# Reading a Binder Interface: A Minibinder on a CheY-like Protein

The target is a CheY-like chemotaxis protein from Actinoplanes, possibly one domain of a longer chain. The binder is a 65-residue minibinder, altered by a few substitutions at a time.

Target sequence: MAVLLIAEDDEDIAAVLTRVCRRAGVTVLRAPDGQAAFEMLEEQHPDALLTDLGMPRMDGWELIRKVRAHPEMSDMPVAILSGQITPGDPRAAELACAVLLKPCPNDRLVTAIQELLSHEHDQTCTG

Starting binder sequence: MTKKEFKRKLKKAKKIFKKKFPGYNPVDNDFFFDFDDDYDYFYFWVYDPKRGRYRIARVITPREQ

Co-folded model of the target and the binder:
Amino acid sequence: MAVLLIAEDDEDIAAVLTRVCRRAGVTVLRAPDGQAAFEMLEEQHPDALLTDLGMPRMDGWELIRKVRAHPEMSDMPVAILSGQITPGDPRAAELACAVLLKPCPNDRLVTAIQELLSHEHDQTCTG
Amino acid sequence: MTKKEFKRKLKKAKKIFKKKFPGYNPVDNDFFFDFDDDYDYFYFWVYDPKRGRYRIARVITPREQ
Repeated sequence: MAVLLIAEDDEDIAAVLTRVCRRAGVTVLRAPDGQAAFEMLEEQHPDALLTDLGMPRMDGWELIRKVRAHPEMSDMPVAILSGQITPGDPRAAELACAVLLKPCPNDRLVTAIQELLSHEHDQTCTG
Repeated sequence: MTKKEFKRKLKKAKKIFKKKFPGYNPVDNDFFFDFDDDYDYFYFWVYDPKRGRYRIARVITPREQ
């Protein structure tokens, strides 16, 4: 059973993302900020991370950089879901496996998460 | 549920949305629908221009038996 950690500070957005992913057969953990997300990554070892960028305490960029620098998690599949990322942002190309813009249609979200959790997607994220 | 029944439920939910969130519009029919034995749940993406971010507006209605 695949486990996705969702890092999202908006409670209502997190609830929708969780329900959409669970309907697709994905087990979901939720963290309300980047610091909590990083602690959960270390403690619970989910299979992938979906993160917003604008979060309190630790933003999504810092979170992803810490994941990539971590000796046991550097290959973690990571997707960004944000309303404010510039298309073609070089940080996203370097650090993330996928970028999704808010509002994200449900079918696109499910497809992206399923690809993020697949073995074939992991090959593109080994950077 | 039939397509006709769903469209009726969605139309009802949009009417409630307009009353609860005056001045807001859902983004291009982007919504999530869920239900349990007692309730229907519609979740609409909305842009909040004063805060510069997207939000979710939730509409809950009792299910008819």

All structures here are computed, and so is the direction of every binding change; no measurement has confirmed either.

The site combines a target helix, running from Asp12 through Arg23, with neighboring loops. The helix offers a greasy strip (Ile13, Val16, Val20) edged by two positive charges, Arg19 and Arg23. On one side lie the acidic loop residues Asp9 and Asp10; on another, the loop from Lys102 to Pro105, leading to Asn106.

The starting binder meets this surface mainly with three strands. On strand 1, binder Phe32 lies against Val16, Arg19, Val20 and Arg23, while binder Asp34 forms salt bridges with both arginines. On strand 2, binder Tyr43 covers Val16 and Arg19, and binder Trp45 reaches Ile13, Lys102 and Pro103. On strand 3, binder Tyr54 covers Lys102 and Pro103, binder Arg55 pairs with Asp10, and binder Ile56 fits against Asp12, Ile13 and Val16.

Each variant is compared with the parent, the best design up to that point. A variant replaces the parent only if it is predicted to bind more strongly.

## 1. Phe31Asp + Tyr54Met

This variant changes strand 1 and strand 3 of the binder. It is predicted to weaken binding, so the parent stays. In the parent, Phe31 makes a backbone hydrogen bond to target Asn106, and Tyr54 lies against target Lys102 and Pro103. The model finds no reliable placement for the variant, so its new contacts cannot be read. One plausible factor is that methionine gives up the flat aromatic ring that covers Pro103, but the two substitutions are not separated.

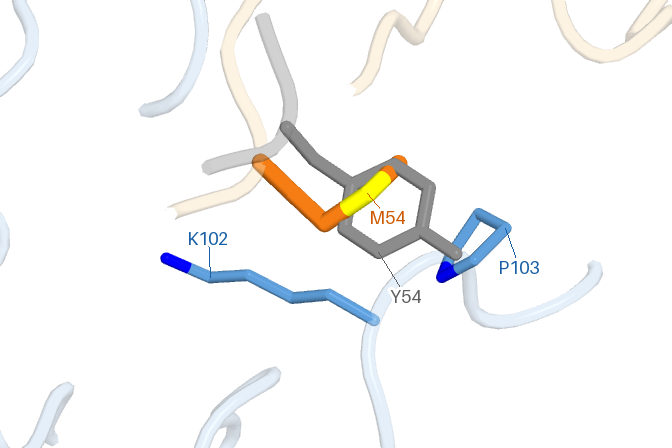
Close-up of Tyr54Met, with the old side chain in gray, the new one in orange, and target Lys102 and Pro103 in blue. Dashes in these pictures mark polar contacts in a single prediction; the text follows the consensus of the predictions, so the two can differ.

## 2. Ile56Ala

A single substitution trims a strand 3 side chain. Predicted binding weakens, and the parent is kept. Ile56 sits against target Asp12, Ile13 and Val16, at the greasy part of the helix. Alanine is also nonpolar but much smaller, so lost hydrophobic contact is the likely cost. The variant's own pose is too uncertain to show which contacts survive.

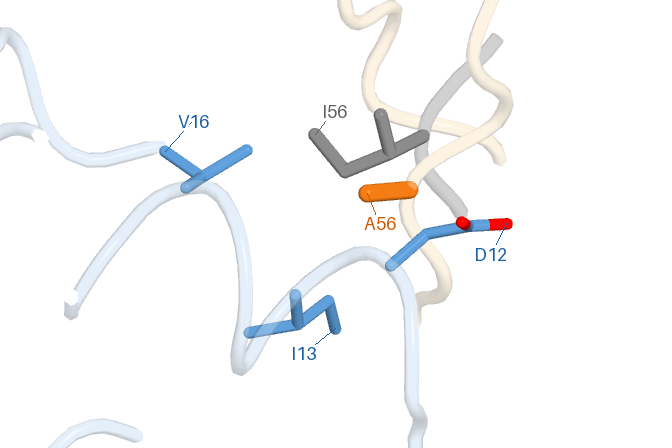
Close-up of Ile56Ala, with target Asp12, Ile13 and Val16.

## 3. Tyr54Trp + Arg58Ile

Both substitutions fall on strand 3. Together they are predicted to strengthen binding, and this variant becomes the parent. Trp54 keeps the contact with target Lys102 and Pro103 and adds a side-chain hydrogen bond to the backbone of Lys102. Ile58, replacing an arginine with no steady contact, only grazes target Asp12. Elsewhere, binder Arg53 now forms a salt bridge with target Asp9. Tryptophan's larger aromatic surface, which also carries a polar group, probably suits this loop, though the share owed to Ile58 is unknown.

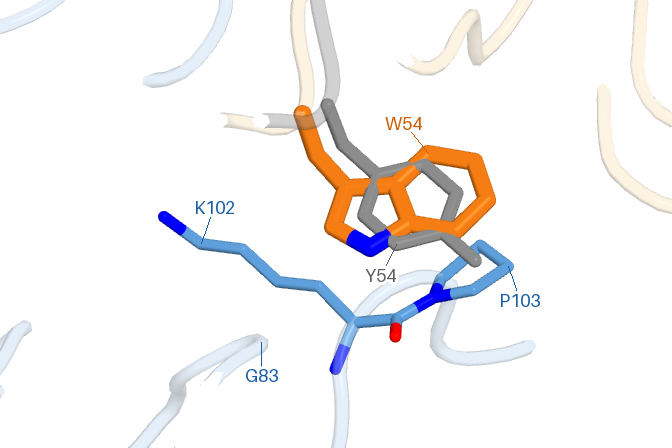
Close-up of Tyr54Trp, with target Gly83, Lys102 and Pro103.

## 4. Asp28Glu + Asp30His + Asp34Glu + Ile56Ala

Two loop positions and two strand positions change at once. The model expects weaker binding, and the parent remains. Glu34 keeps the salt bridge with target Arg19 but loses the one with Arg23. Ala56 still touches Asp12 and Ile13 but no longer Val16. His30 gives up light contacts along Pro103 to Asn106, while residue 28 has no steady contact before or after. Gains appear too: Trp45 hydrogen-bonds to the backbone of target Cys104, and Arg55 pairs with Asp12. The losses at 34 and 56 may outweigh these, but no single substitution can be blamed.

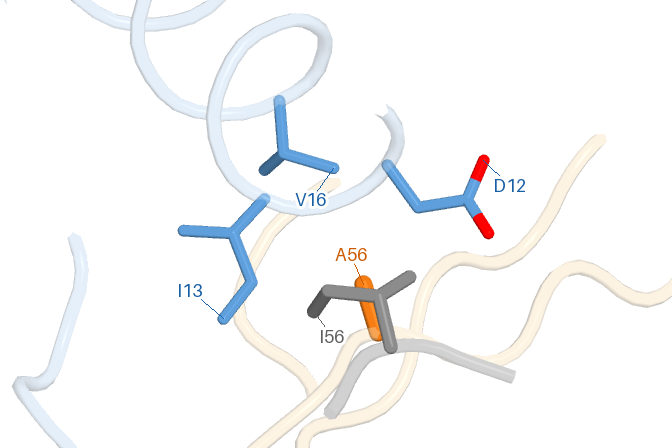
Close-up of Ile56Ala, with target Asp12, Ile13 and Val16.

## 5. Phe32Tyr + Phe35Gln + Tyr41Ile + Ile60Asp

This variant alters two positions on strand 1, one on strand 2 and one on strand 3. It is predicted to bind more strongly and is the new parent. Tyr32 preserves the packing of Phe32 on target Val16, Arg19, Val20 and Arg23, and adds a hydrogen bond to Arg23. The other three positions have no steady target contact before or after. The tyrosine hydroxyl, a polar group beside a charged residue, offers a reasonable explanation, but the quiet positions may contribute as well.

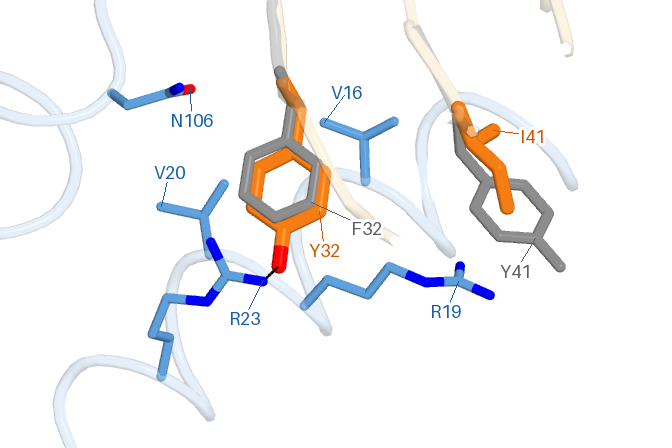
Close-up of Phe32Tyr and Tyr41Ile, with target Val16, Arg19, Val20, Arg23 and Asn106.

## 6. Asp30Thr + Tyr47Glu

One substitution is in the loop before strand 1, the other on strand 2. Predicted binding drops, so the parent holds. Locally, this is puzzling: Asp30 lies against target Pro105, whereas Thr30 reaches Pro103, Cys104 and Pro105. Residue 47 makes no steady contact in either design. The only recorded loss is the backbone hydrogen bond from binder Phe33 to target Arg23, and the contacts do not show why either substitution would cause it.

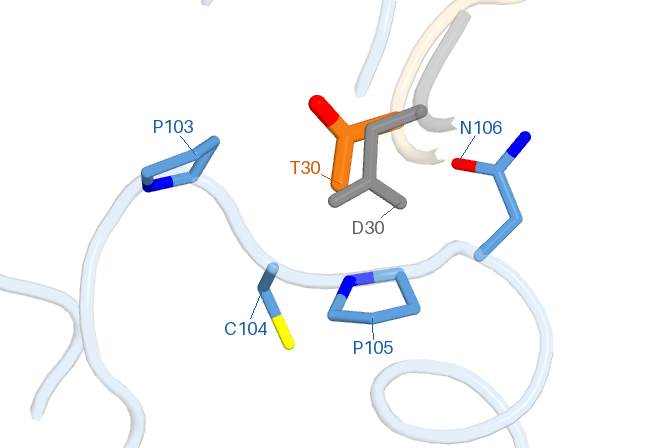
Close-up of Asp30Thr, with target Pro103, Cys104, Pro105 and Asn106.

## 7. Tyr32Gln + Trp45Phe

Here two aromatic positions on neighboring strands change together. Binding is predicted to become far weaker, and the parent stays. Tyr32 covers target Val16, Arg19, Val20 and Arg23 and hydrogen-bonds to Arg23; Trp45 spans Ile13, Lys102 and Pro103. No trustworthy pose emerges for the variant. Glutamine is polar and lacks a ring, and phenylalanine is smaller than tryptophan, so reduced aromatic cover is a likely cause. How the damage divides between them is unknown.

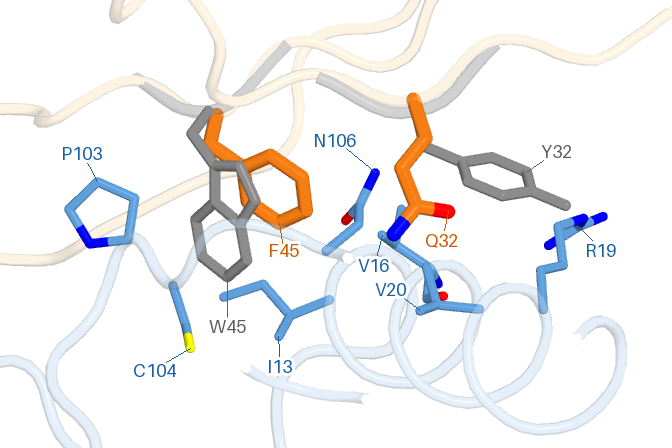
Close-up of Tyr32Gln and Trp45Phe, with the variant laid onto the earlier design's pose and target Ile13, Val16, Arg19, Val20, Pro103, Cys104 and Asn106 drawn.

## 8. Phe31Arg + Tyr32Thr

Two adjacent strand 1 residues are replaced. The variant is predicted to weaken binding, leaving the parent in place. Arg31 gains a salt bridge with target Asp107 and also touches Asn106. Thr32, however, loses the broad packing of Tyr32 and its bond to Arg23, keeping only a hydrogen bond to Asn106. Binder Asp34 and Tyr43 now lie against Arg19. Apparently the new charge pair does not make up for the missing aromatic surface.

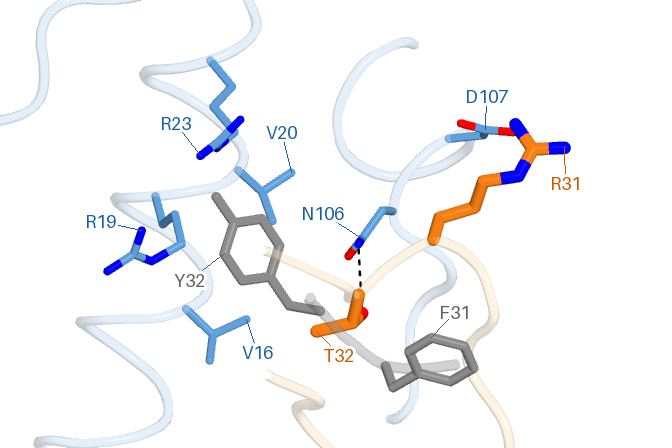
Close-up of Tyr32Thr and Phe31Arg, with target Val16, Arg19, Val20, Arg23, Asn106 and Asp107.

## 9. Phe31Tyr + Asp34Thr + Arg53Thr + Ile56Val

This variant touches strand 1 twice and strand 3 twice. A large loss of binding is predicted, and the parent is retained. In the parent, Asp34 pairs with target Arg23 and Arg53 with target Asp9, while Ile56 packs on Asp12, Ile13 and Val16. The variant has no dependable pose. Threonine carries no charge, so both salt bridges must go; that may explain much of the drop, though four changes are entangled here.

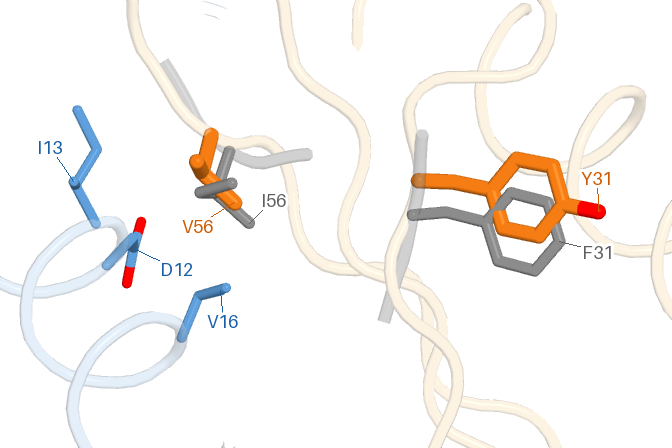
Close-up of Ile56Val and Phe31Tyr, with target Asp12, Ile13 and Val16.

## 10. Phe33Met + Tyr43Trp + Arg53Ala + Ile58Val

All three strands are altered. Predicted binding is about the same, so the parent is not replaced. The binder sits differently: Trp43 moves from target Val16 to Ile13 and Pro103, and Val58 now packs on Asp12, Ile13 and Val16. Against that, residue 33 loses its backbone hydrogen bond to Arg23, and Ala53 only skims Gln84 in place of the salt bridge with Asp9. New hydrophobic contacts may offset the lost polar ones.

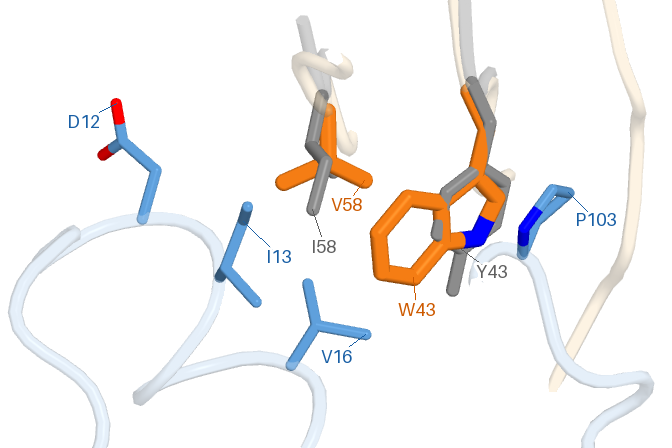
Close-up of Tyr43Trp and Ile58Val, with the old binder laid onto the new pose and target Asp12, Ile13, Val16 and Pro103 drawn.

## 11. Asp34His + Ile56Val

One charged and one greasy position change. The prediction is weaker binding, and the parent continues. His34 lies against target Arg19 but no longer forms the salt bridge with Arg23. Val56 retains Asp12 and Ile13 while losing Val16. Tyr43 gains contact with Arg19, and the backbone bond from Phe33 to Arg23 disappears. Losing a negative charge beside two arginines is a probable cost, with the shorter side chain at 56 possibly adding to it.

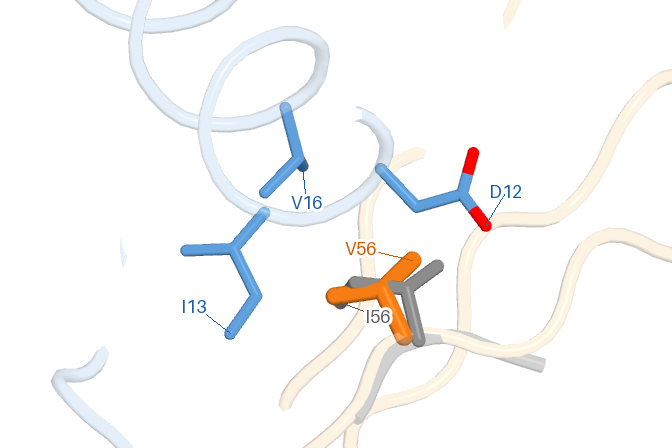
Close-up of Ile56Val, with target Asp12, Ile13 and Val16.

## 12. Ile56Ala

The substitution of variant 2 returns, alone, in the newer parent. Again it is predicted to weaken binding, and again the parent stays. This time the pose is readable: Ala56 keeps target Asp12 and Ile13 but loses Val16, while Tyr43 picks up Arg19. The smaller side chain probably leaves the helix less well covered. Because nothing else changes, the loss belongs to this substitution in this parent.

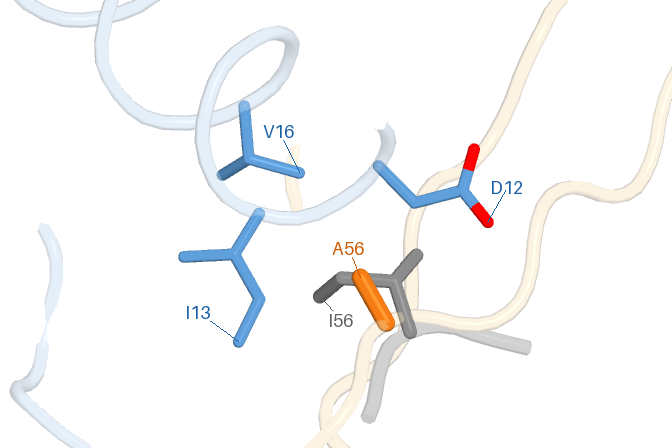
Close-up of Ile56Ala in the newer parent, with target Asp12, Ile13 and Val16.

## 13. Phe31Tyr + Tyr32Phe + Phe33Ala + Asp34Glu

Four consecutive strand 1 residues change. The model sees essentially no difference in binding, and the parent is kept. Residues 31 and 33 retain their backbone hydrogen bonds to target Asn106 and Arg23. Phe32 still covers Arg19, Val20 and Arg23 but loses Val16 and the hydrogen bond. Glu34 switches its salt bridge from Arg23 to Arg19. The near tie probably reflects conserved character, with an aromatic ring at 32 and a negative charge at 34.

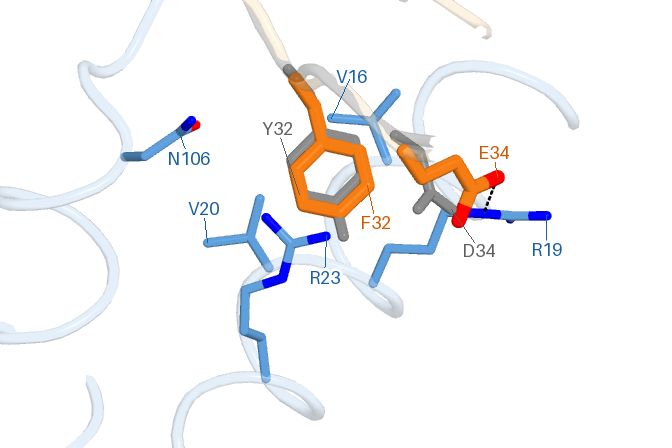
Close-up of Tyr32Phe and Asp34Glu, with target Val16, Arg19, Val20, Arg23 and Asn106.

## 14. Phe21Lys

A single loop residue goes from greasy to positively charged. Binding is predicted to strengthen, and the variant becomes the parent. Neither Phe21 nor Lys21 has a steady target contact. The changes lie elsewhere: binder Phe31 now packs on Val16, Leu17 and Val20, while Tyr32 loses its hydrogen bond to Arg23 and Phe33 its backbone bond to the same residue. The gain belongs to Lys21, but the contacts do not explain how it arises.

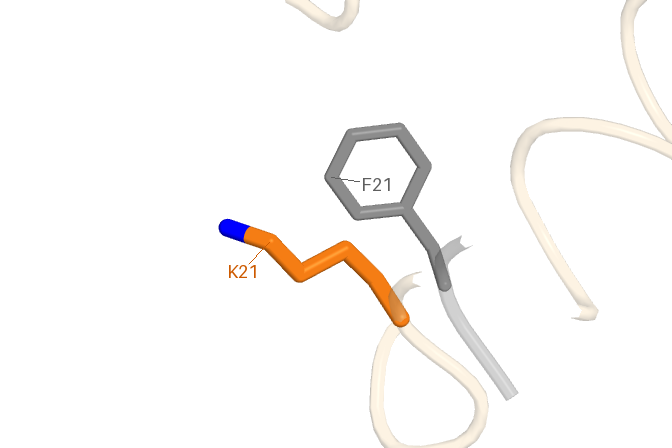
Close-up of Phe21Lys, where no target residue is close enough to be drawn.

## 15. Gly23Glu + Phe31Val + Ile56Ala

This variant combines a loop substitution with one on strand 1 and one on strand 3. It is predicted to strengthen binding by a large margin, and it takes over as parent. The binder shifts on the target. Phe31 had packed widely, from Val16 to Leu109, yet Val31 has no steady contact. Ala56 keeps only Ile13, and Glu23 touches nothing steadily. Meanwhile Lys21 forms a salt bridge with target Asp12, and Tyr32 leaves Val16 and Arg19 for Cys104 and Pro105. The smaller side chains may permit this new seating, but the three substitutions cannot be ranked. Ile56Ala weakened earlier parents on its own, so its effect seems to depend on context.

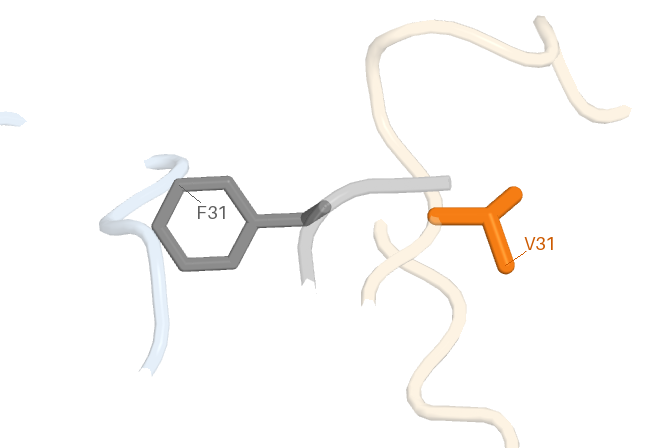
Close-up of Phe31Val, with the old binder laid onto the new pose and no target residue close enough to be drawn.

## 16. Tyr32Val + Asp36Asn + Ala57His

The substitutions fall on strand 1, the loop after it, and strand 3. The model predicts far weaker binding, so the parent survives. There, Tyr32 packs on target Pro103, Cys104 and Pro105, Asp36 pairs with Arg23, and Ala57 just brushes Val16. The variant yields no reliable pose. Valine has no aromatic ring and asparagine no charge, so the loss of both features is a fair inference, though their shares, and that of His57, are unresolved.

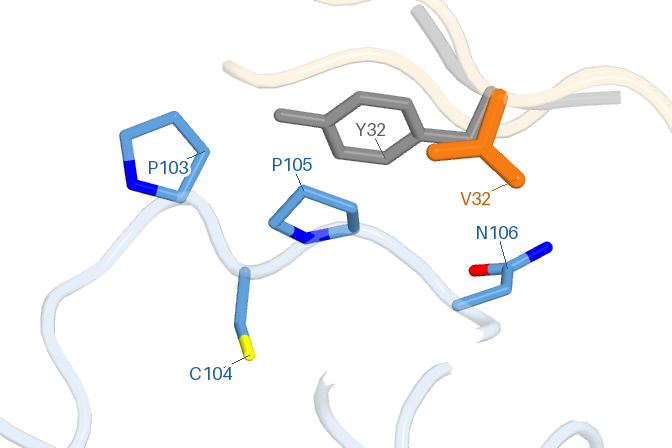
Close-up of Tyr32Val, with the variant laid onto the earlier design's pose and target Pro103, Cys104, Pro105 and Asn106 drawn.

## The final design

The overall best is variant 15, predicted to bind far more strongly than the starting design.

Final binder sequence: MTKKEFKRKLKKAKKIFKKKKPEYNPVDNDVYFDQDDDYDIFYFWVYDPKRGRWRAAIVDTPREQ

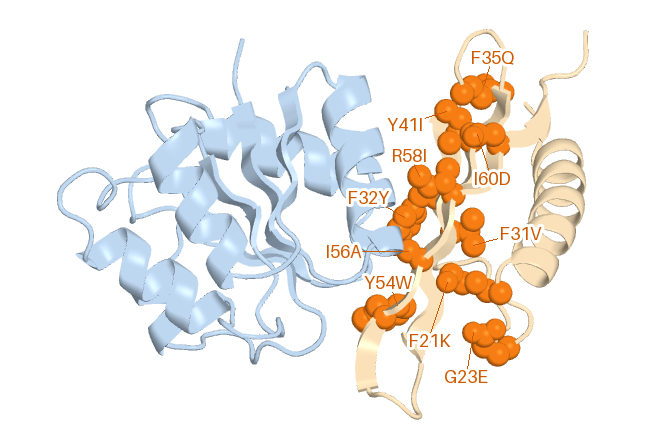
The whole final complex, with the target in pale blue, the binder in pale orange, and the side chains that differ from the start shown as orange spheres.

## What this target wants from a binder

The predictions favor aromatic cover over the loop around target Pro103. Binder Trp45 and Trp54 both pack there in the final design, joined by Tyr32. At 32, glutamine, threonine and valine all appear in weakened variants, while phenylalanine appears in a near tie. An aromatic ring therefore looks valuable, but the worth of the hydroxyl is unsettled. Trimming Trp45 is best avoided, though it was tried only alongside a change at 32.

Target Arg19 and Arg23 call for negative charge. In the final model, binder Asp34 and Asp36 pair with Arg23, and Asp60 with Arg19. Glutamate at 34 appears once in a weakened variant and once in a tie, so it may be tolerated; the uncharged threonine and the histidine appear only in weakened ones.

The acidic residues Asp9, Asp10 and Asp12 suit positive charge, supplied by binder Arg53, Arg55 and Lys21. Lys21 has the clearest support, since it helped alone. Arg53 may be less critical, because its loss to alanine came within a near tie.

The greasy helix surface favors nonpolar side chains, with Ile58 and Tyr43 covering Val16 in the final pose. Position 56 carries a warning: isoleucine outperforms alanine in two parents, yet alanine belongs to the best design, where the binder sits differently. A substitution is best judged in the pose it will occupy, and retested when that pose moves.